# Side-chain substitutions in a minibinder against 3-dehydroquinate dehydratase

The target was 3-dehydroquinate dehydratase from Methanosarcinales.

Target sequence: MKARTCTKHSHFKRTPPPEELTRILEEEQSAGGNISKLAVMPQTPQDVLNLLQASLNATFPVCIIAMGELGRHTRAIASLYGSKLTYASISKSTAPGQLRVDKVREIMKTIL

Starting binder sequence: GSKTREADILDVDEENGILALEIVVEDPKGKEIVTLEVDKDLKTGTVEPQNIGFSANLPDEDLDKYIAMAKNVKAKLVNGKVIVTLPKL

Predicted structure:
């Protein structure tokens, strides 16, 4: 079975409300996505918690991405909340909120 | 050697000029989905992949191979499709 993720929106300059996060993931799954992906820009730590909760609640494969510095730690630990994919930088320079793959691997080995 | 294939376009970030590509990597153990974010402007046929997406439980040995692959991938736009050339794993 070949599937694809339906949507990644890197232009979310904020985080949708919890019920909208869930609805977006469900709509992506219904459209035939194998892993439903959702990227948001958190404005508060609560936004990060809401995204992690949506991931934890999902009954289908998801990948959540909390962008920006507020979400940086989730790049390494979102799998604890059910996220199936980890994204890490492979370039020599990184933007705020990114972690290099070597650092992500180190953190995951230490915590997970 | 190298293998050429059509990459699936997952997303286009017009504001930041980023193209997210999905590449299915096959090896004797099965299939793995690798996502690369690259500069949308592919006129030169050169890519500078910025990020890699991988399964959270992927063994270190496999991740090393996929990182090496990602750093040597080439992509170009041909007839509205993104064609990638993957180095041998």
């Amino acid at each position: 079975m070949k599937a694809r993720t339906c949507t990644k929106h890197s232009h979310f300059k904020r985080t949708p409300p919890p019920e909208e996060l869930t609805r977006i993931l469900e709509e992506e799954q219904s459209a035939g996505g194998n892993i439903s992906k959702l990227a948001v820009m958190p404005q508060t730590p609560q936004d990060v918690l809401n995204l992690l909760q949506a991931s934890l609640n999902a009954t289908f494969p998801v990948c959540i991405i909390a962008m920006g510095e507020l979400g940086r730690h989730t790049r390494a630990i979102a799998s604890l909340y059910g996220s199936k994919l980890t994204y890490a930088s492979i370039s020599k320079s990184t933007a705020p909120g990114q972690l290099r793959v070597d650092k992500v691997r180190e953190i995951m080995k230490t915590i997970l | 050697g190298s293998k050429t294939r059509e990459a699936d376009i997952l997303d286009v970030d017009e504001e930041n000029g980023i193209l997210a590509l999905e590449i299915v990597v096959e090896d004797p153990k099965g299939k793995e989905i690798v996502t690369l974010e690259v500069d949308k402007d592919l006129k030169t046929g050169t890519v500078e992949p910025q990020n890699i997406g991988f399964s959270a439980n992927l063994p270190d040995e496999d991740l090393d191979k996929y990182i090496a692959m990602a750093k040597n991938v080439k992509a170009k736009l041909v007839n509205g499709k993104v064609i990638v050339t993957l180095p041998k794993l």

All structures and effects described here are predictions from a structural model, plausible but untested by experiment.

## 1. D8E

The first candidate, D8E, was predicted to be harmless. On the binder's second strand, D8 had formed a salt bridge with target K2, whereas the longer glutamate found no lasting partner. That bridge apparently mattered little, and the starting sequence remained the working design.

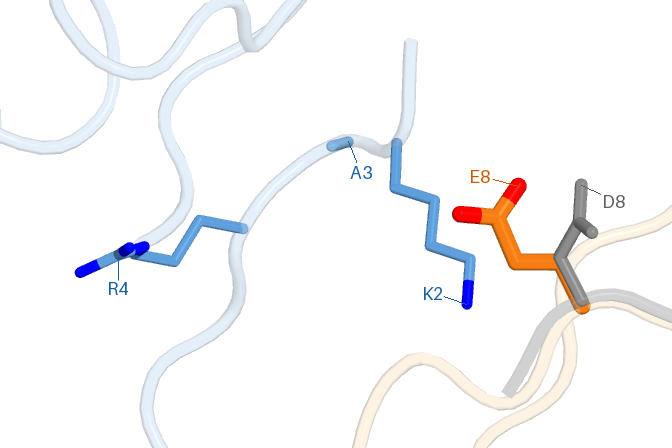
D8E near target K2, A3 and R4, with the old side chain in gray, the new one in orange and target residues in blue. Here and below, any dashes link polar atoms that lie close in one sampled model; the text counts only contacts that most of the models share.

## 2. F54W

F54W was expected to leave affinity about unchanged. On the binder's fifth strand, F54 shared a backbone hydrogen bond with target T86 and lay against T86 and V101. Tryptophan preserved these contacts and also reached target Y87, A88 and V104. The site thus had room for a larger ring but did not reward it, so F54 stayed.

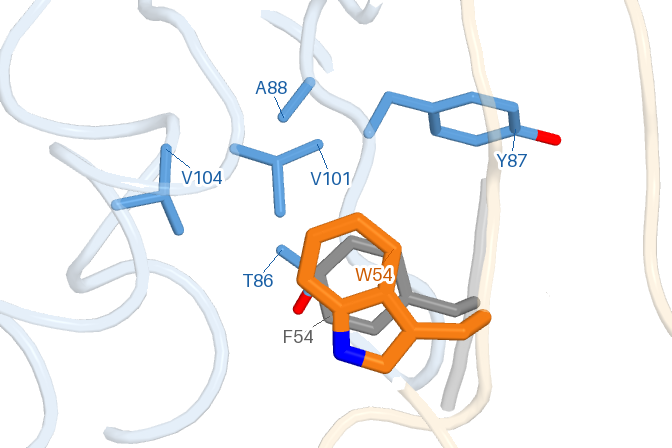
F54W with target T86, Y87, A88, V101 and V104.

## 3. P49S

The predicted effect of P49S was neutral. The proline, also on the fifth strand, had rested against target I90, while serine only grazed I90 and S91. This small nonpolar contact seemed dispensable, and the working design did not change.

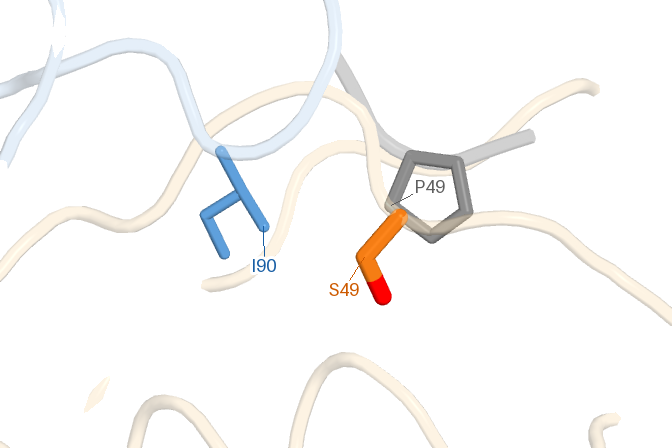
P49S beside target I90.

## 4. T35I

T35I was expected to enhance affinity, and this candidate became the working design. On the binder's fourth strand, T35 had both touched and hydrogen-bonded to target Y87. Isoleucine gave up the bond but kept the contact, plausibly because a nonpolar branched side chain suits both a strand and an aromatic neighbor.

Elsewhere, binder E37 settled against Y87, binder Q50 gained a backbone-to-backbone hydrogen bond with target S91, and binder N51 bonded to the backbone of target S89. The benefit may have come partly from this closer fit.

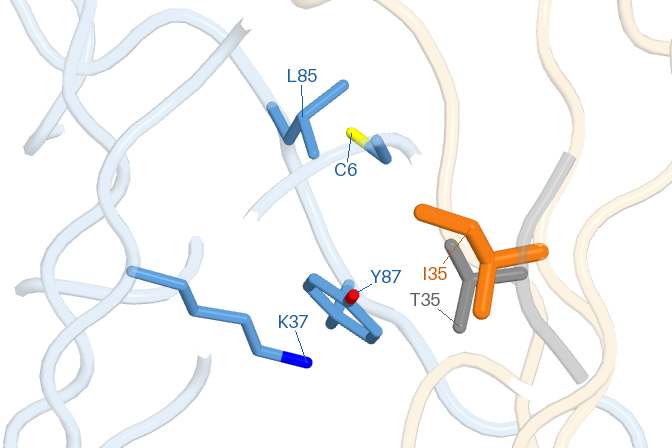
T35I with target C6, K37, L85 and Y87.

## 5. Q50K

With Q50K, the binder was less likely to bind, by the model. The backbone of Q50, on the fifth strand, had paired with target I90 and S91. Lysine kept the I90 bond but exchanged the other for one to target S89. Binder I33 gained contact with target A3, while binder L63 lost target V101. Poorer pairing at this end of the strand may explain the decline, and Q50 was retained.

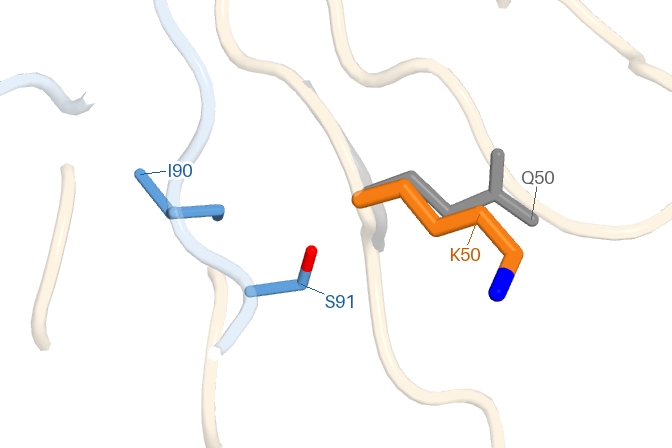
Q50K beside target I90 and S91.

## 6. L10E

L10E was predicted to make little difference. Leucine, on the binder's second strand, had only brushed target T7 and K37; glutamate lay against K37 and formed a salt bridge with it. The cost of drawing charges out of water can cancel their attraction, which may have happened here. The substitution was not adopted.

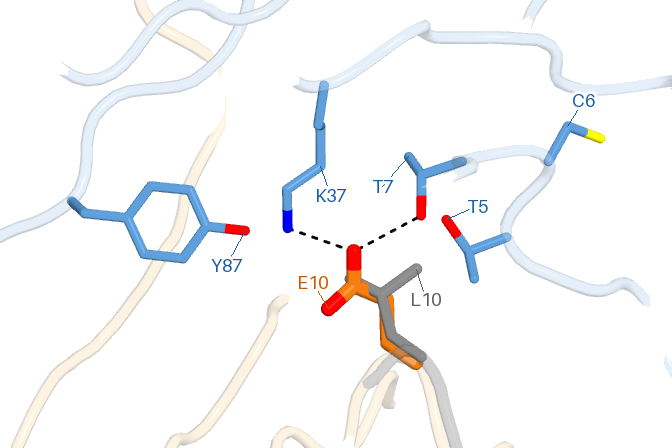
L10E with target T5, C6, T7, K37 and Y87.

## 7. K40F

K40F was predicted to be helpful, and it joined T35I in the working design. Neither lysine nor phenylalanine at this fourth-strand position made a steady contact with the target, so direct contacts did not explain the result.

Elsewhere, binder E22 gained a salt bridge with target K37, and binder P49 and I52 met target I90 and V101, respectively. Binder N51 lost its contacts with target A88 and S89, and binder A56 its backbone bond with target K84. The phenylalanine may have acted through the binder's own fold.

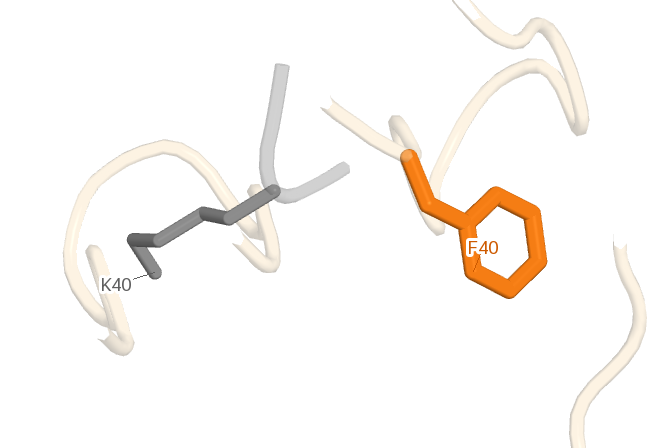
K40F, with the old binder laid onto the new pose and no target residue close enough to be drawn.

## 8. I52A

By the model, I52A left the binder about as likely to bind. Alanine preserved this fifth-strand residue's backbone bond with target A88 and its contact with I90, but fell short of V101. Binder E22 and E37 lost their partners and Q50 its bond to target S91, while binder F54 reached target A88 and binder D60 engaged target R105. These changes may have balanced out, and I52 stayed.

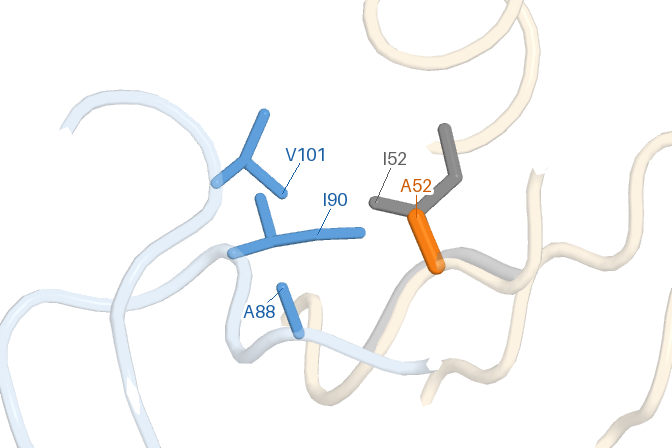
I52A with target A88, I90 and V101.

## 9. G53R

G53R was expected to reduce affinity sharply. Glycine, within the fifth strand, had made only glancing contact with target T86 and Y87. Arginine pressed against target L85 and Y87 and brought its positive charge close to target K37.

The binder shifted, and although its I52 gained contact with target A88, its E22 lost the bridge to K37 and its I35 came away from Y87. Crowding and charge repulsion were both plausible causes. The candidate was discarded.

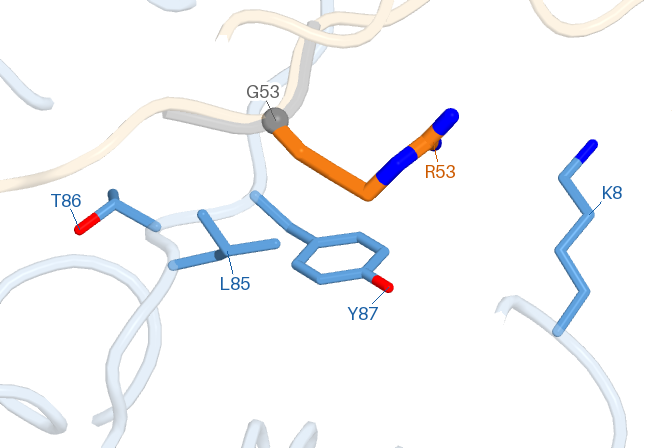
G53R with target K8, L85, T86 and Y87.

## 10. E37L

E37L was predicted to be harmless. On the binder's fourth strand, leucine leaned on target Y87 just as glutamate had, and binder N51 gained a hydrogen bond to the backbone of target A88. The contact with Y87 apparently did not require a charge. The working design kept E37.

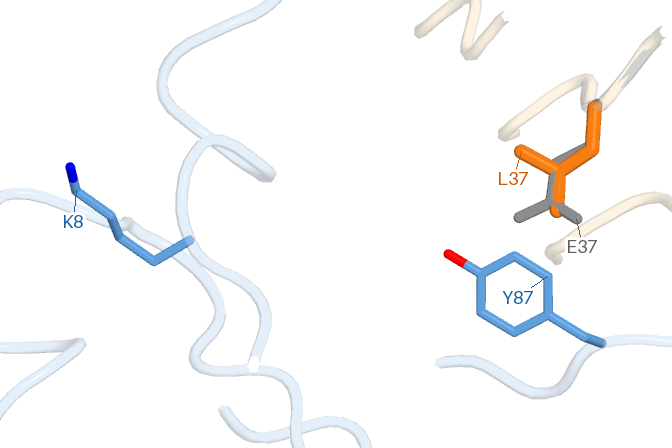
Binder E37L near target K8 and Y87.

## 11. L63W

The predicted effect of L63W was negative. From the binder's helix, L63 had touched target V101 and R105, and tryptophan extended this to V104 and M108. Binder A56 and D60 gained hydrogen bonds to target K84 and R105, respectively, but binder F54 lost its side-chain contacts with target T86 and M108. The bulky ring probably competed with F54 for the same surface, and leucine was retained.

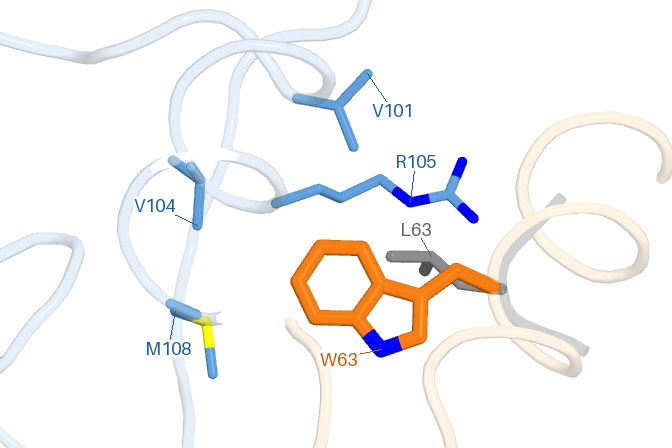
L63W with target V101, V104, R105 and M108.

## 12. E22D

No real change in affinity was expected from E22D. Glutamate on the binder's third strand had formed a salt bridge with target K37, which the shorter aspartate did not maintain. Binder D60 meanwhile came against target R105. The bridge appeared to be optional, and the working design stood.

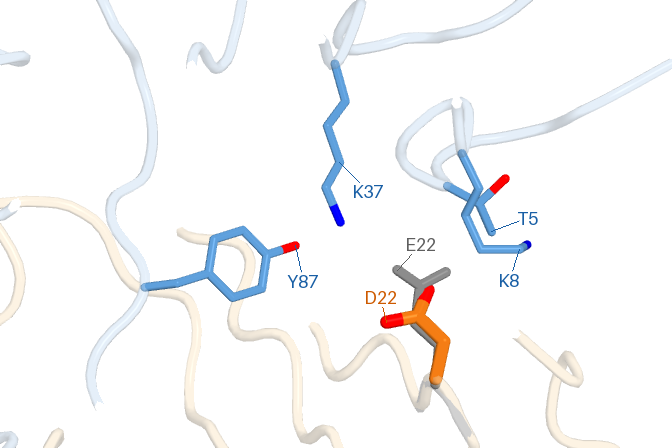
E22D with target T5, K8, K37 and Y87.

## 13. N51S

N51S was predicted to be harmful. Asparagine on the fifth strand had hydrogen-bonded to target Q98, whereas serine merely skimmed target Y87 and A88. The binder moved, its Q50 losing the backbone pairing with target I90 and S91, and its I35 leaving Y87.

New polar contacts, from binder E37 to target K37 and Y87 and from binder P49 to target S89, did not compensate. N51 may have helped hold the strand in position, and it was kept.

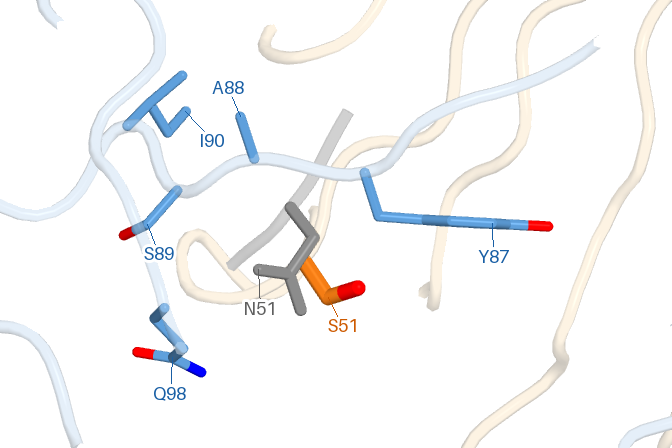
N51S with target Y87, A88, S89, I90 and Q98.

## 14. E37D

E37D had an essentially neutral predicted effect and was not carried forward. Where the binder's glutamate had rested on target Y87, aspartate scarcely reached the ring. Together with E37L, this suggested that neither charge nor length was critical at this position.

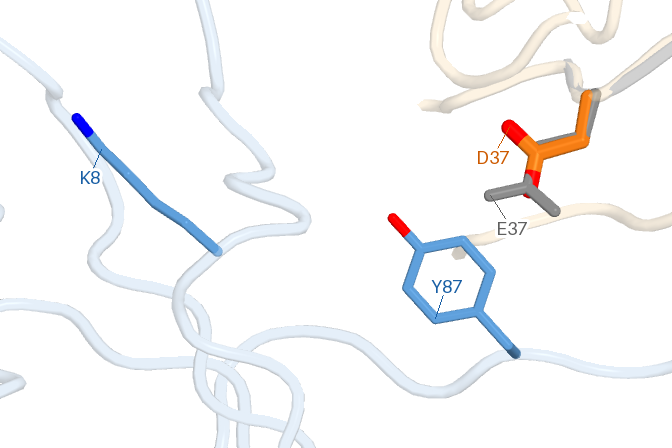
Binder E37D near target K8 and Y87.

## 15. A56E

A56E was expected neither to enhance nor to reduce affinity. In the loop after the binder's fifth strand, alanine had touched target M108. Glutamate instead hydrogen-bonded to target S79 and lay against S79 and L112. One set of contacts seemed as good as the other, so A56 remained.

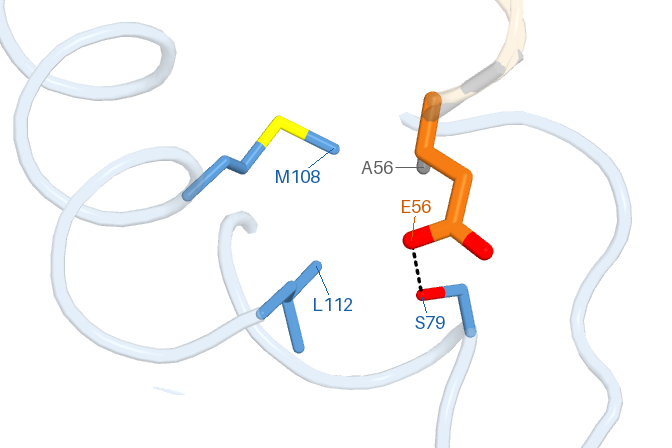
A56E with target S79, M108 and L112.

## 16. I52V

I52V was predicted to be harmless. Valine reproduced the isoleucine's backbone bond with target A88 and its contacts with I90 and V101, while binder D60 gained a hydrogen bond to target R105. Since alanine had also been tolerated, the backbone probably mattered more here than side-chain size. The working design was unchanged.

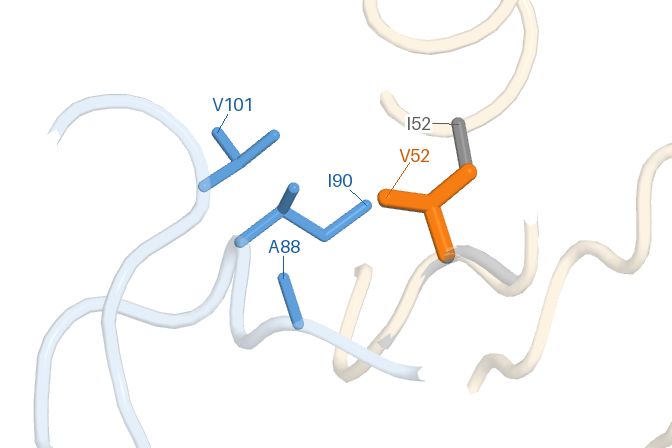
I52V with target A88, I90 and V101.

## 17. L10N

The model rated L10N about as likely to bind as the working design. Binder L10 by then rested against target T5, and asparagine made no persistent contact. As with L10E, the position appeared to contribute little, and leucine stayed.

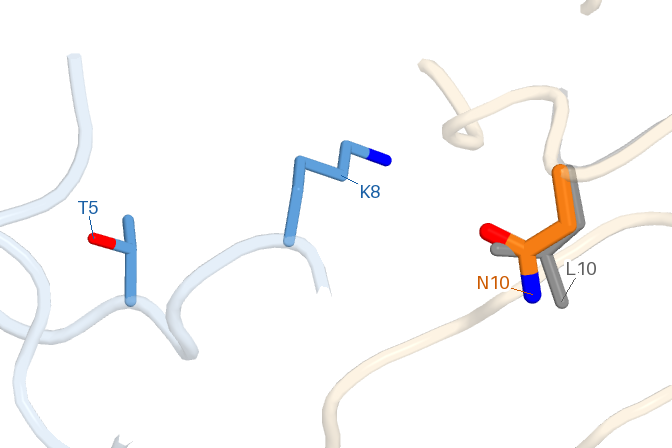
L10N near target T5 and K8.

## 18. K31Q

The predicted effect of K31Q was negligible. Neither residue in this binder loop engaged the target steadily, which may be why removing the charge did not matter. The substitution was left out.

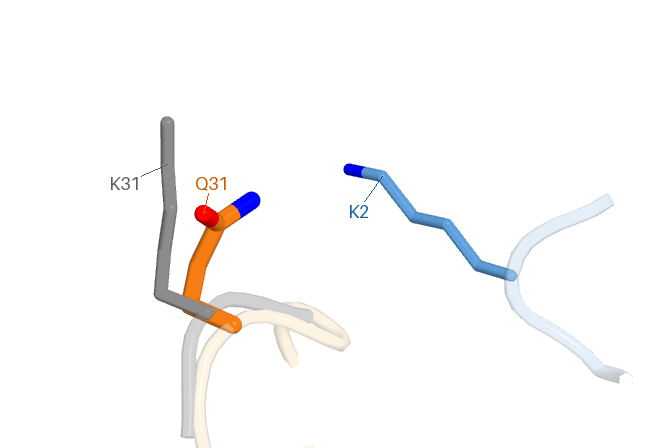
K31Q near target K2.

## The final design and what the target favors

The best design carried T35I + K40F. By the model, it was far more likely to bind than the starting design, and its interface was predicted with confidence.

Final binder sequence: GSKTREADILDVDEENGILALEIVVEDPKGKEIVILEVDFDLKTGTVEPQNIGFSANLPDEDLDKYIAMAKNVKAKLVNGKVIVTLPKL

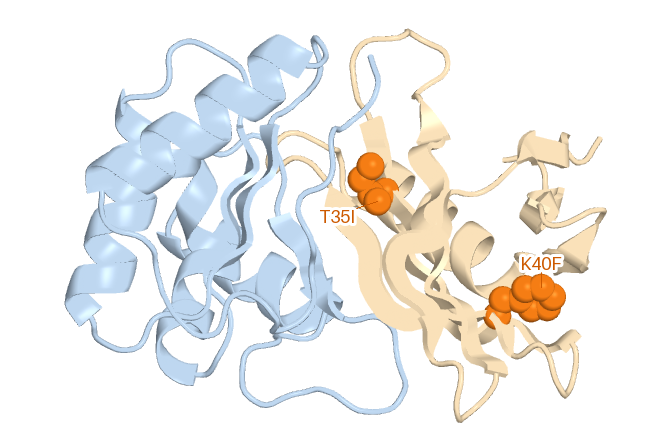
The final complex, with the target in pale blue, the binder in pale orange and the side chains that differ from the start as orange spheres.

The predictions favored a binder strand paired with the target's strand, through backbone bonds from binder Q50, I52 and F54 to target S91, I90, A88 and T86. Along it, they preferred glutamine to lysine at 50, asparagine to serine at 51 and glycine to arginine at 53. Position 52 accepted small or branched nonpolar side chains, and 54 accepted either aromatic ring tried.

Beside this strand, isoleucine at binder position 35 suited target Y87, and phenylalanine at 40 was favored for reasons that remained unclear. On the binder's helix, L63 and I67 covered target V101, while D60 and D64 formed salt bridges with target K109 and R105; of these binder residues, only L63 was varied.

The model disfavored a large positive side chain at binder position 53, near target K37, a bulky ring at 63, and changes that loosened the strand pairing. Salt bridges from binder positions 8, 10 and 22 made little predicted difference, and added contacts were no guarantee of higher predicted affinity.